Fitting a minibinder to a YlbF family regulator

The binder covers a mostly helical surface of its target, a YlbF family regulator, where methionines, tyrosines and aliphatic side chains lie among polar and charged ones. All structures and outcomes here come from computational prediction, and binding has not been measured.

Target sequence: MTKEDILNKAKELGKALKESDEYKELVEAEKALNEDEETQKLLNDYNAKAQEIQLRQMTGENVNDSMMELQDLEKKIMDSESMKKYSQAEKNFKELIESANQAIVDAMEEEEQKE

Starting binder, 94 residues: LNFAFAAYLIFFAEELRELVEENGVDPEIYEALALISISIAQGISESVQRRIREEGLSPEEARRVVRRGYFELEFQFENILRDFRAYLRARRRQ

Folding the sequences together gives this model.
Amino acid sequence: MTKEDILNKAKELGKALKESDEYKELVEAEKALNEDEETQKLLNDYNAKAQEIQLRQMTGENVNDSMMELQDLEKKIMDSESMKKYSQAEKNFKELIESANQAIVDAMEEEEQKE
Amino acid sequence: LNFAFAAYLIFFAEELRELVEENGVDPEIYEALALISISIAQGISESVQRRIREEGLSPEEARRVVRRGYFELEFQFENILRDFRAYLRARRRQ
């Protein structure tokens, strides 16, 4: 079996993953999150605050108040239904990927047993 | 696109906080790891945005660059969690 044959099998796996219910749910959840303008504003505020924290840390400034504000934004974002849906879909797809990984490991550890 | 990076950062922060609270770890360790995670997320996000902006990528090329950035971010966060759990196990032996 050539390297190219192995890579083609990996591409087949990628296509199967894209056809999964988990991937379809993730795509739909991402779309819903992108369309939730209130949550998107909070995510923008979160990103801006995270960038501010990084810059102030690089200059040696205290960031405690900004870290508390970041945590407050996190709580508001996770109250969002679109964010909760996205979080669950992401977790479900990650679990599918891990299961596929485990199946590969299991197949490599199987001994050929012919009787 | 940046919004999914924020989402991953939030998920990581929640898991990290739970581990710290469950194991009675010094809050300064949580703060250090949280700051490191912010730096990693901002660095990957900036690299992705710069590449898309400067290289004139097609929409499909841009999506692939963004997706690779997500994989890199998730990989980095999982490594941090793995190392932190190993630290917690080693600390328990002391």

Target residues are labelled as such, and all others belong to the binder. Each mutant is compared with the parent, the best design so far, and its substitutions are kept only where stated.

Problem: What does L1M do in the N-terminal loop?

Solution: It is predicted to strengthen binding. L1 has no steady contact, whereas M1 lies against target N47 and forms a backbone hydrogen bond with it. The flexible methionine may help the terminus settle. This mutant becomes the parent.

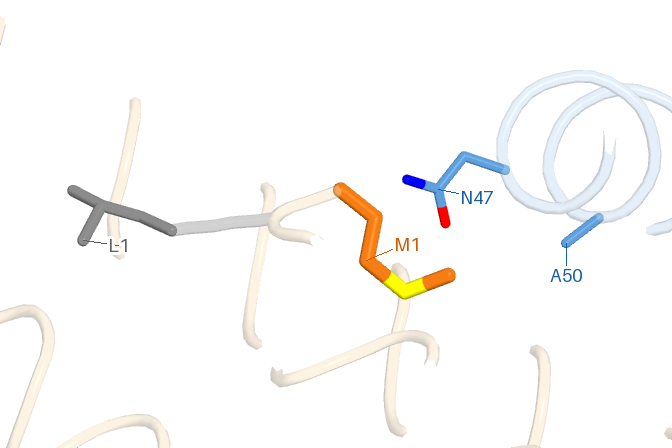
L1M (old side chain gray, new orange) with target N47 and A50 (blue), the old binder overlaid on the new pose. Each close-up shows one of several predicted models, with close polar atoms joined by dashes; the discussion ignores those that don't recur across predictions.

Problem: How does Y8H/E14R/Q42R, in helices 1 and 2, fare?

Solution: It is a better predicted binder. R14 replaces a like-charge pairing with a salt bridge to target E74, H8 adds a hydrogen bond to target Y86, and R42 also reaches target A50. Relieving repulsion plausibly helps, but no substitution is isolated. All three are kept.

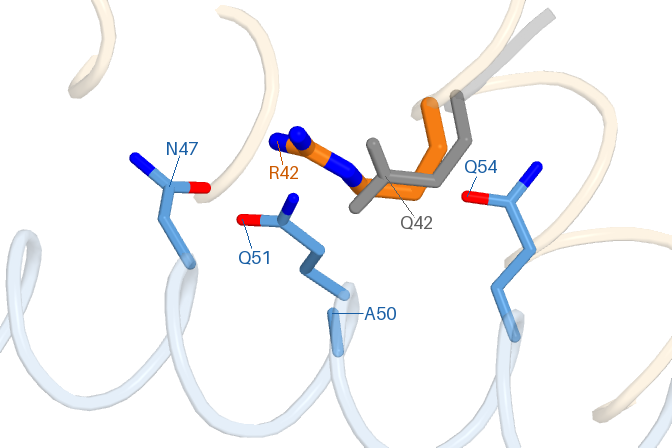
Q42R with target A50, Q51 and Q54.

Problem: What follows from F3R/E28A/E46N?

Solution: It is predicted to destabilize the complex. In helix 1, R3 hydrogen-bonds to target Q40 and N44 but gives up the ring's packing against target L33, N34 and L43. A charge probably suits those leucines poorly. Neither A28 nor N46 makes steady contact.

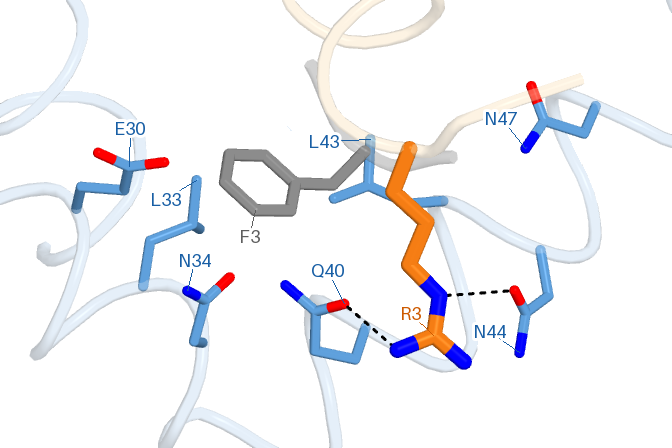
F3R with target L33, Q40, L43 and N44.

Problem: How does A7D/F11N/E78I, in helices 1 and 3, compare?

Solution: It is predicted to be highly damaging. N11 hydrogen-bonds to target S87 and E90 but leaves target M83 and Y86, against which D7 now places a charge. I78 loses the salt bridge to target K94. The new polar bonds apparently cannot repay these costs.

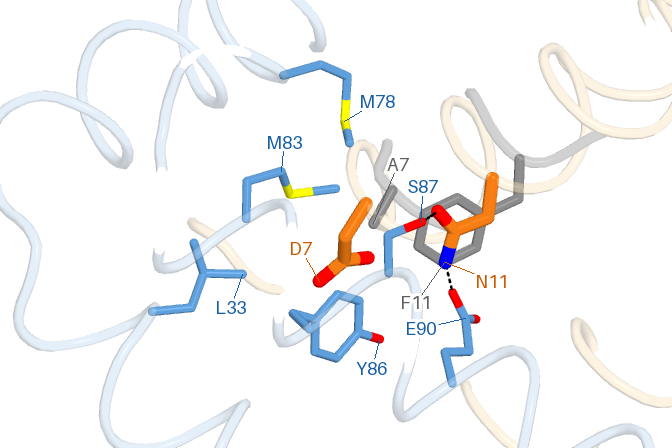
F11N/A7D with target M83, Y86, S87 and E90.

Problem: What is the effect of F3L/H8Y/R42Q?

Solution: It is predicted to weaken binding. The smaller L3 holds target L33 and L43 but no longer reaches target N34 or Q40. The two reversions remove the hydrogen bond to target Y86 and position 42's contact with target A50.

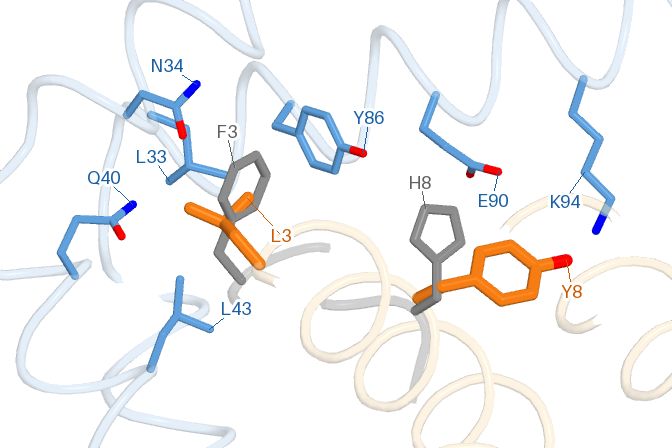
F3L/H8Y with target L33, L43, Y86 and E90.

Problem: What happens with A13S/R17P/E46P?

Solution: It is a far poorer predicted binder, with no reliable placement on the target. Prolines probably disrupt helices 1 and 2, and P17 cannot supply arginine's salt bridge to target E74.

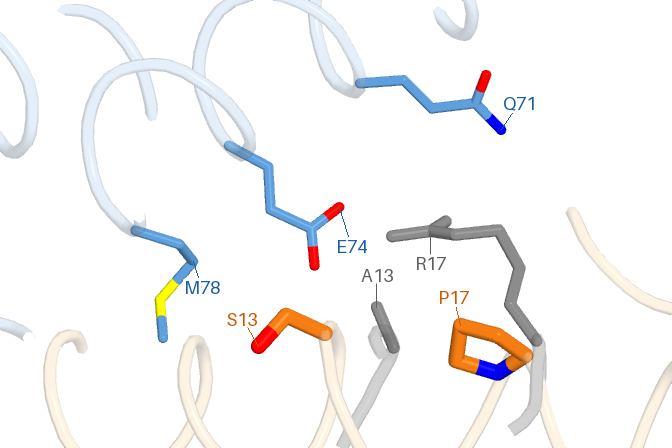
R17P/A13S with target Q71, E74 and M78.

Problem: What does I38T do in helix 2?

Solution: It is predicted to be damaging. I38 rests on target A50, I53 and M67, while T38 meets only target Q54. Threonine seems too small and polar for that hydrophobic patch.

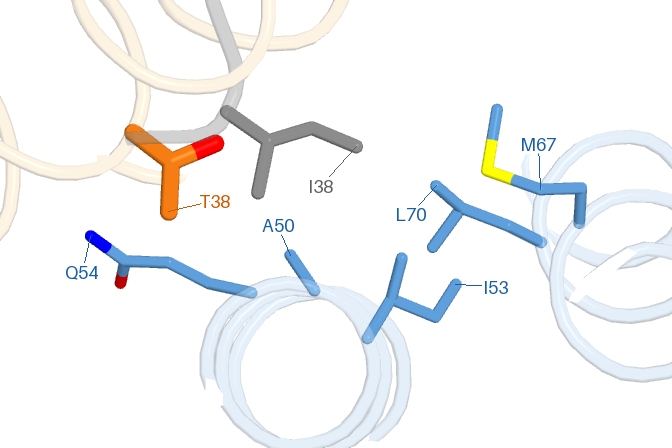
I38T with target A50, I53, Q54 and M67.

Problem: How does F3L/R14P/E46S fare?

Solution: It is predicted to destabilize the complex severely, and no dependable bound arrangement emerges. P14 removes the arginine paired with target E74 and, lacking a backbone NH, likely breaks helix 1.

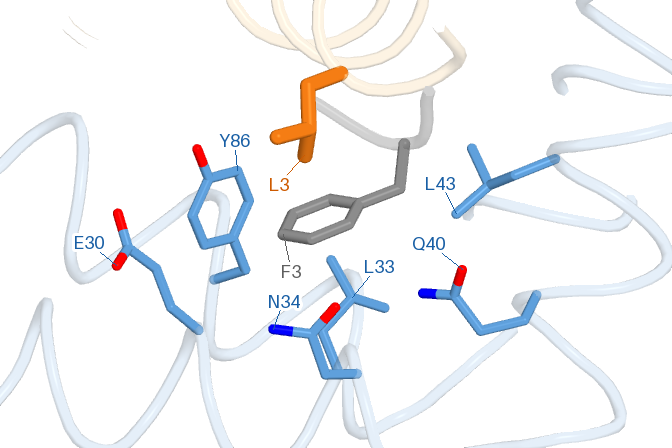
F3L, overlaid on the parent's pose, with target L33, N34, Q40 and L43.

Problem: What follows from R17V/R42Q/E78Q?

Solution: It is a poorer predicted binder. V17 loses target Q71 and E74, Q42 loses target A50, and Q78 only grazes target K94. The R14 salt bridge also goes, so lost charge pairing is a likely cause.

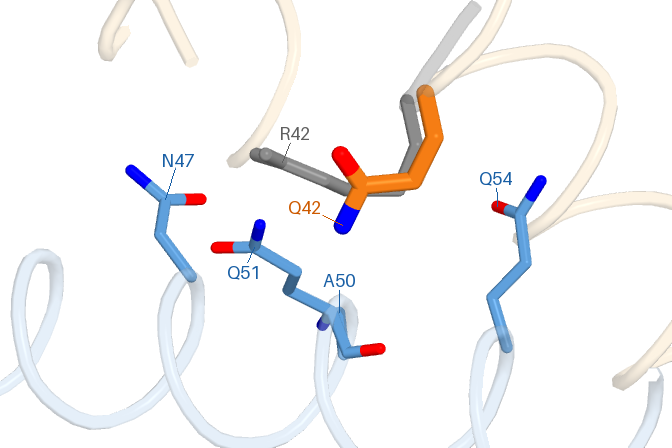
R42Q with target A50, Q51 and Q54.

Problem: How does F3Y/L35M/E74K, one substitution per helix, compare?

Solution: It is predicted to be tolerated, without gain. Y3 preserves the ring's contacts, and M35 adds target I53 to target Q57 and M67. Binder K74 pairs with target E90, whereas binder E74 pairs with target K94, perhaps an even exchange.

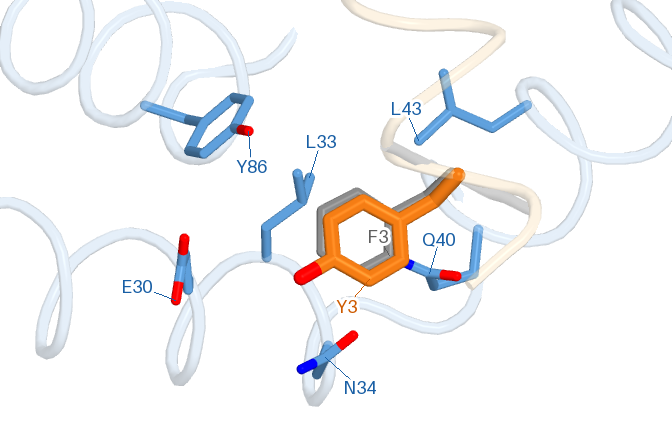
F3Y with target L33, N34, Q40 and L43.

Problem: What does L9F do in helix 1?

Solution: It is predicted to weaken binding greatly. F9 still touches target Y46, but I38 loses target I53 and M67. The larger ring may crowd the interface, though the contacts do not explain so large an effect.

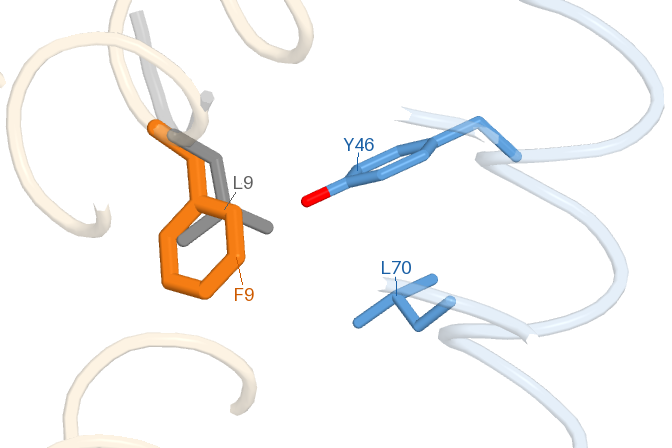
L9F with target Y46 and L70.

Problem: What happens with A13L/G43D/E78D?

Solution: It is predicted to be advantageous. In helix 2, D43 gains a hydrogen bond to target Q54, while D78 retains the salt bridge to target K94 and L13 just brushes target Y46 and L70. F11 regains target M78, and H8 loses its hydrogen bond. The credit cannot be divided, and all three enter the parent.

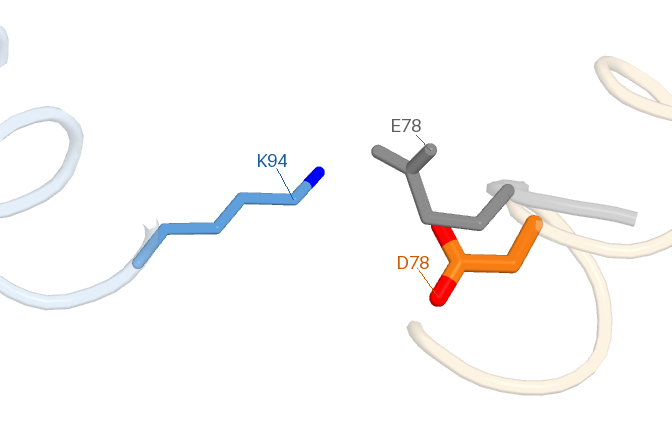
E78D with target K94.

Problem: What is the effect of F11M/R14E/R42Q?

Solution: It is predicted to destabilize the complex. M11 keeps target M83 and S87 but loses target M78, Y86 and E90. E14 again sets a negative charge beside target E74, presumably repelling it. Q42 keeps the same partners.

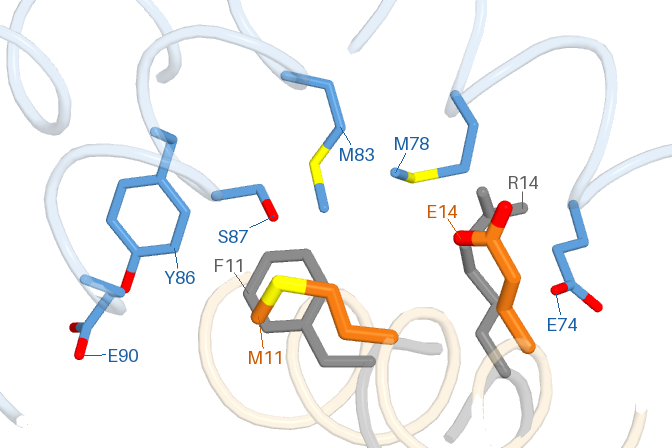
F11M/R14E with target E74, M78, M83 and Y86.

Problem: How does A32E/R42L/V65A fare?

Solution: Predicted binding is about unchanged. Positions 32 and 65 make no steady contact, and L42 covers target A50, Q51 and Q54 as arginine does. This suggests that position 42 needs no charge.

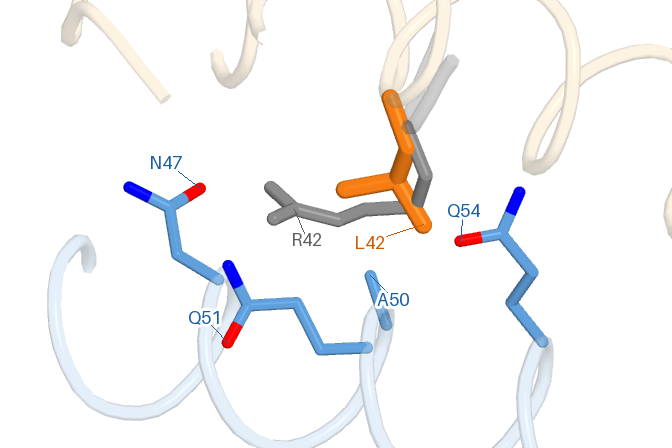
R42L with target A50, Q51 and Q54.

Problem: What follows from H8F/F11L/L13Y, all in helix 1?

Solution: It is a much poorer predicted binder. L11 loses target M78, M83 and Y86, suggesting that leucine cannot span the ring's patch. F8 and Y13 only skim the target, and R14 loses its salt bridge.

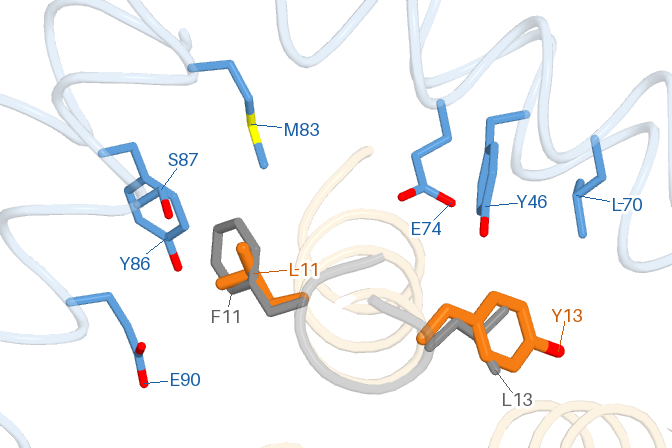
F11L/L13Y with target Y46, L70, M83 and Y86.

Problem: How does F3S/L9W/R17S compare?

Solution: It is predicted to be very damaging. S3 hydrogen-bonds to target N34 and Q40 but sheds most of the ring's packing, and S17 loses target Q71 and E74. W9 adds target A50, yet may be too bulky, as suspected for F9.

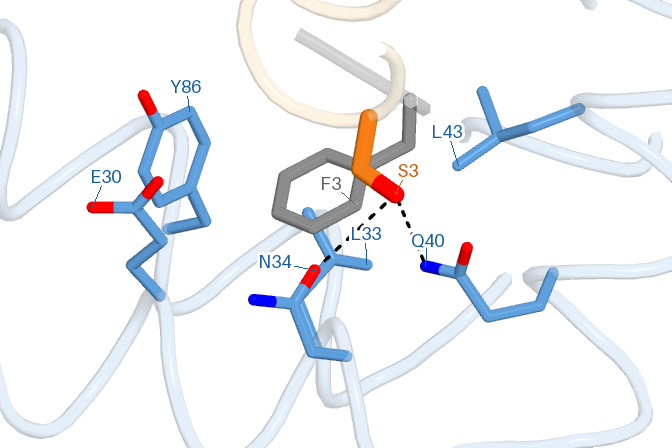
F3S with target L33, N34, Q40 and L43.

Problem: What does I38Y do?

Solution: It is predicted to weaken binding sharply. Y38 trades target I53, M67 and L70 for the polar target Q51 and Q54, and L9 loses target Y46. The ring probably cannot fit where isoleucine sits.

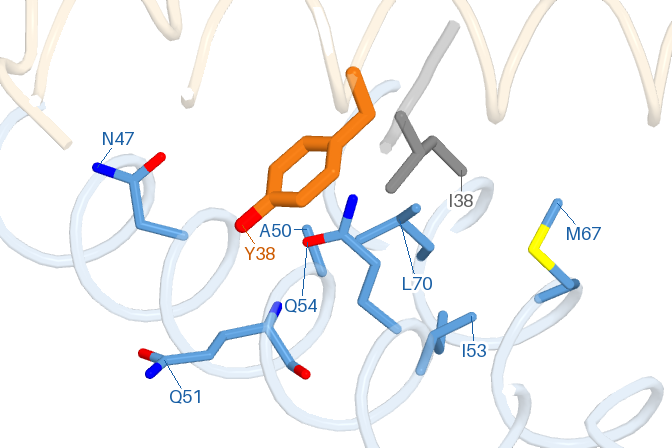
I38Y with target I53, Q54, M67 and L70.

Problem: What happens with A6Q/I10V/L35N?

Solution: It is predicted to destabilize the complex greatly. The shorter V10 loses target E74 and M78, and the polar N35 loses target V63 and M67. Q6 hydrogen-bonds to target N44 but may displace F3, which loses target E30, L33 and N34.

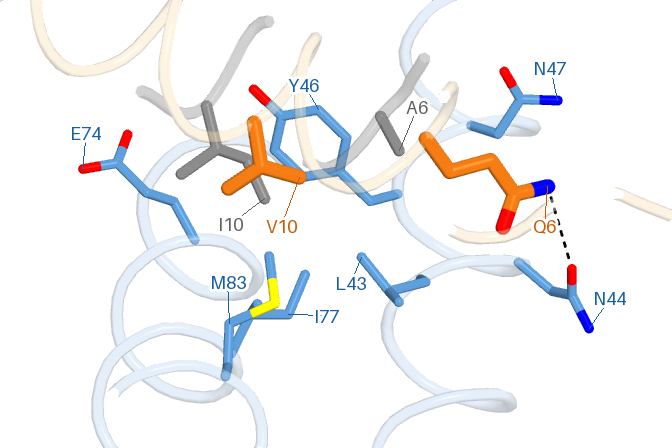
I10V/A6Q with target N44, Y46, E74 and I77.

Problem: What is the effect of F11N/I38W/S39E?

Solution: It is a far poorer predicted binder. N11 leaves target M78, M83 and Y86, and W38 leaves target I53, M67 and L70. Both form hydrogen bonds, as does E39 with target Q54, but these seem a poor replacement for hydrophobic packing.

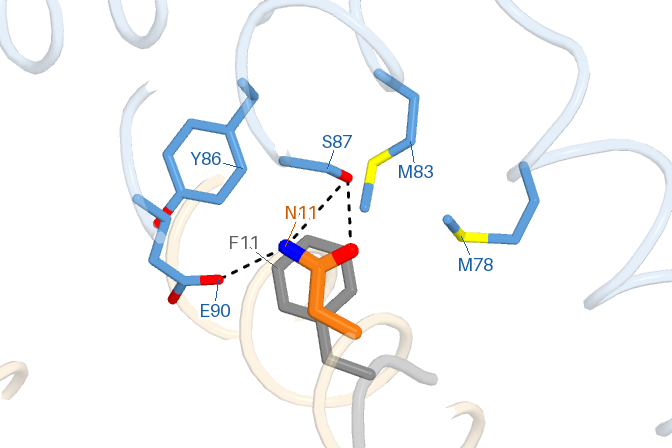
F11N with target M78, M83, Y86, S87 and E90.

The best design is L1M/Y8H/A13L/E14R/Q42R/G43D/E78D, a far better predicted binder than the start, with a confidently modelled interface.

Final sequence: MNFAFAAHLIFFLRELRELVEENGVDPEIYEALALISISIARDISESVQRRIREEGLSPEEARRVVRRGYFELEFQFDNILRDFRAYLRARRRQ

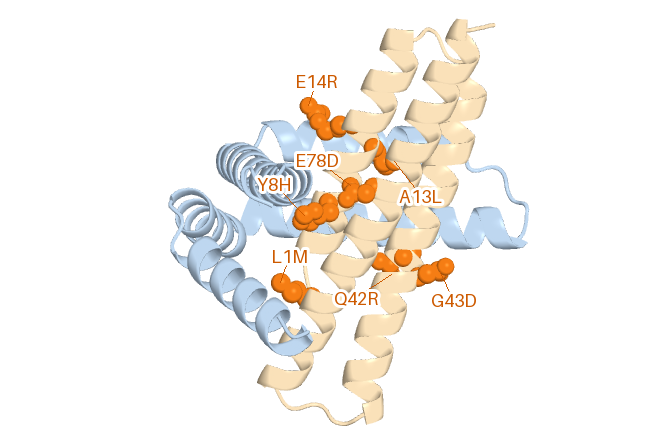
The final complex, target pale blue and binder pale orange, with side chains that differ from the start as orange spheres.

Against this target, the predictions favor closely fitted hydrophobic side chains. Single substitutions support L9 against target Y46, and I38 against target A50, I53, M67 and L70. They also support M1, although its contact is not steady in the final complex. Combined substitutions point to phenylalanine or tyrosine at position 3, F11 across target M78, M83 and Y86, isoleucine at 10, and leucine or methionine at 35.

Around these, the predictions favor complementary polar groups: R14 and R17 toward target E74, an acid at 78 toward target K94, and possibly D43 toward target Q54. Position 42 accepts arginine or leucine. They disfavor prolines within helices, aromatic rings at 9 or 38, an acid at 14, and trading hydrophobic packing for hydrogen bonds.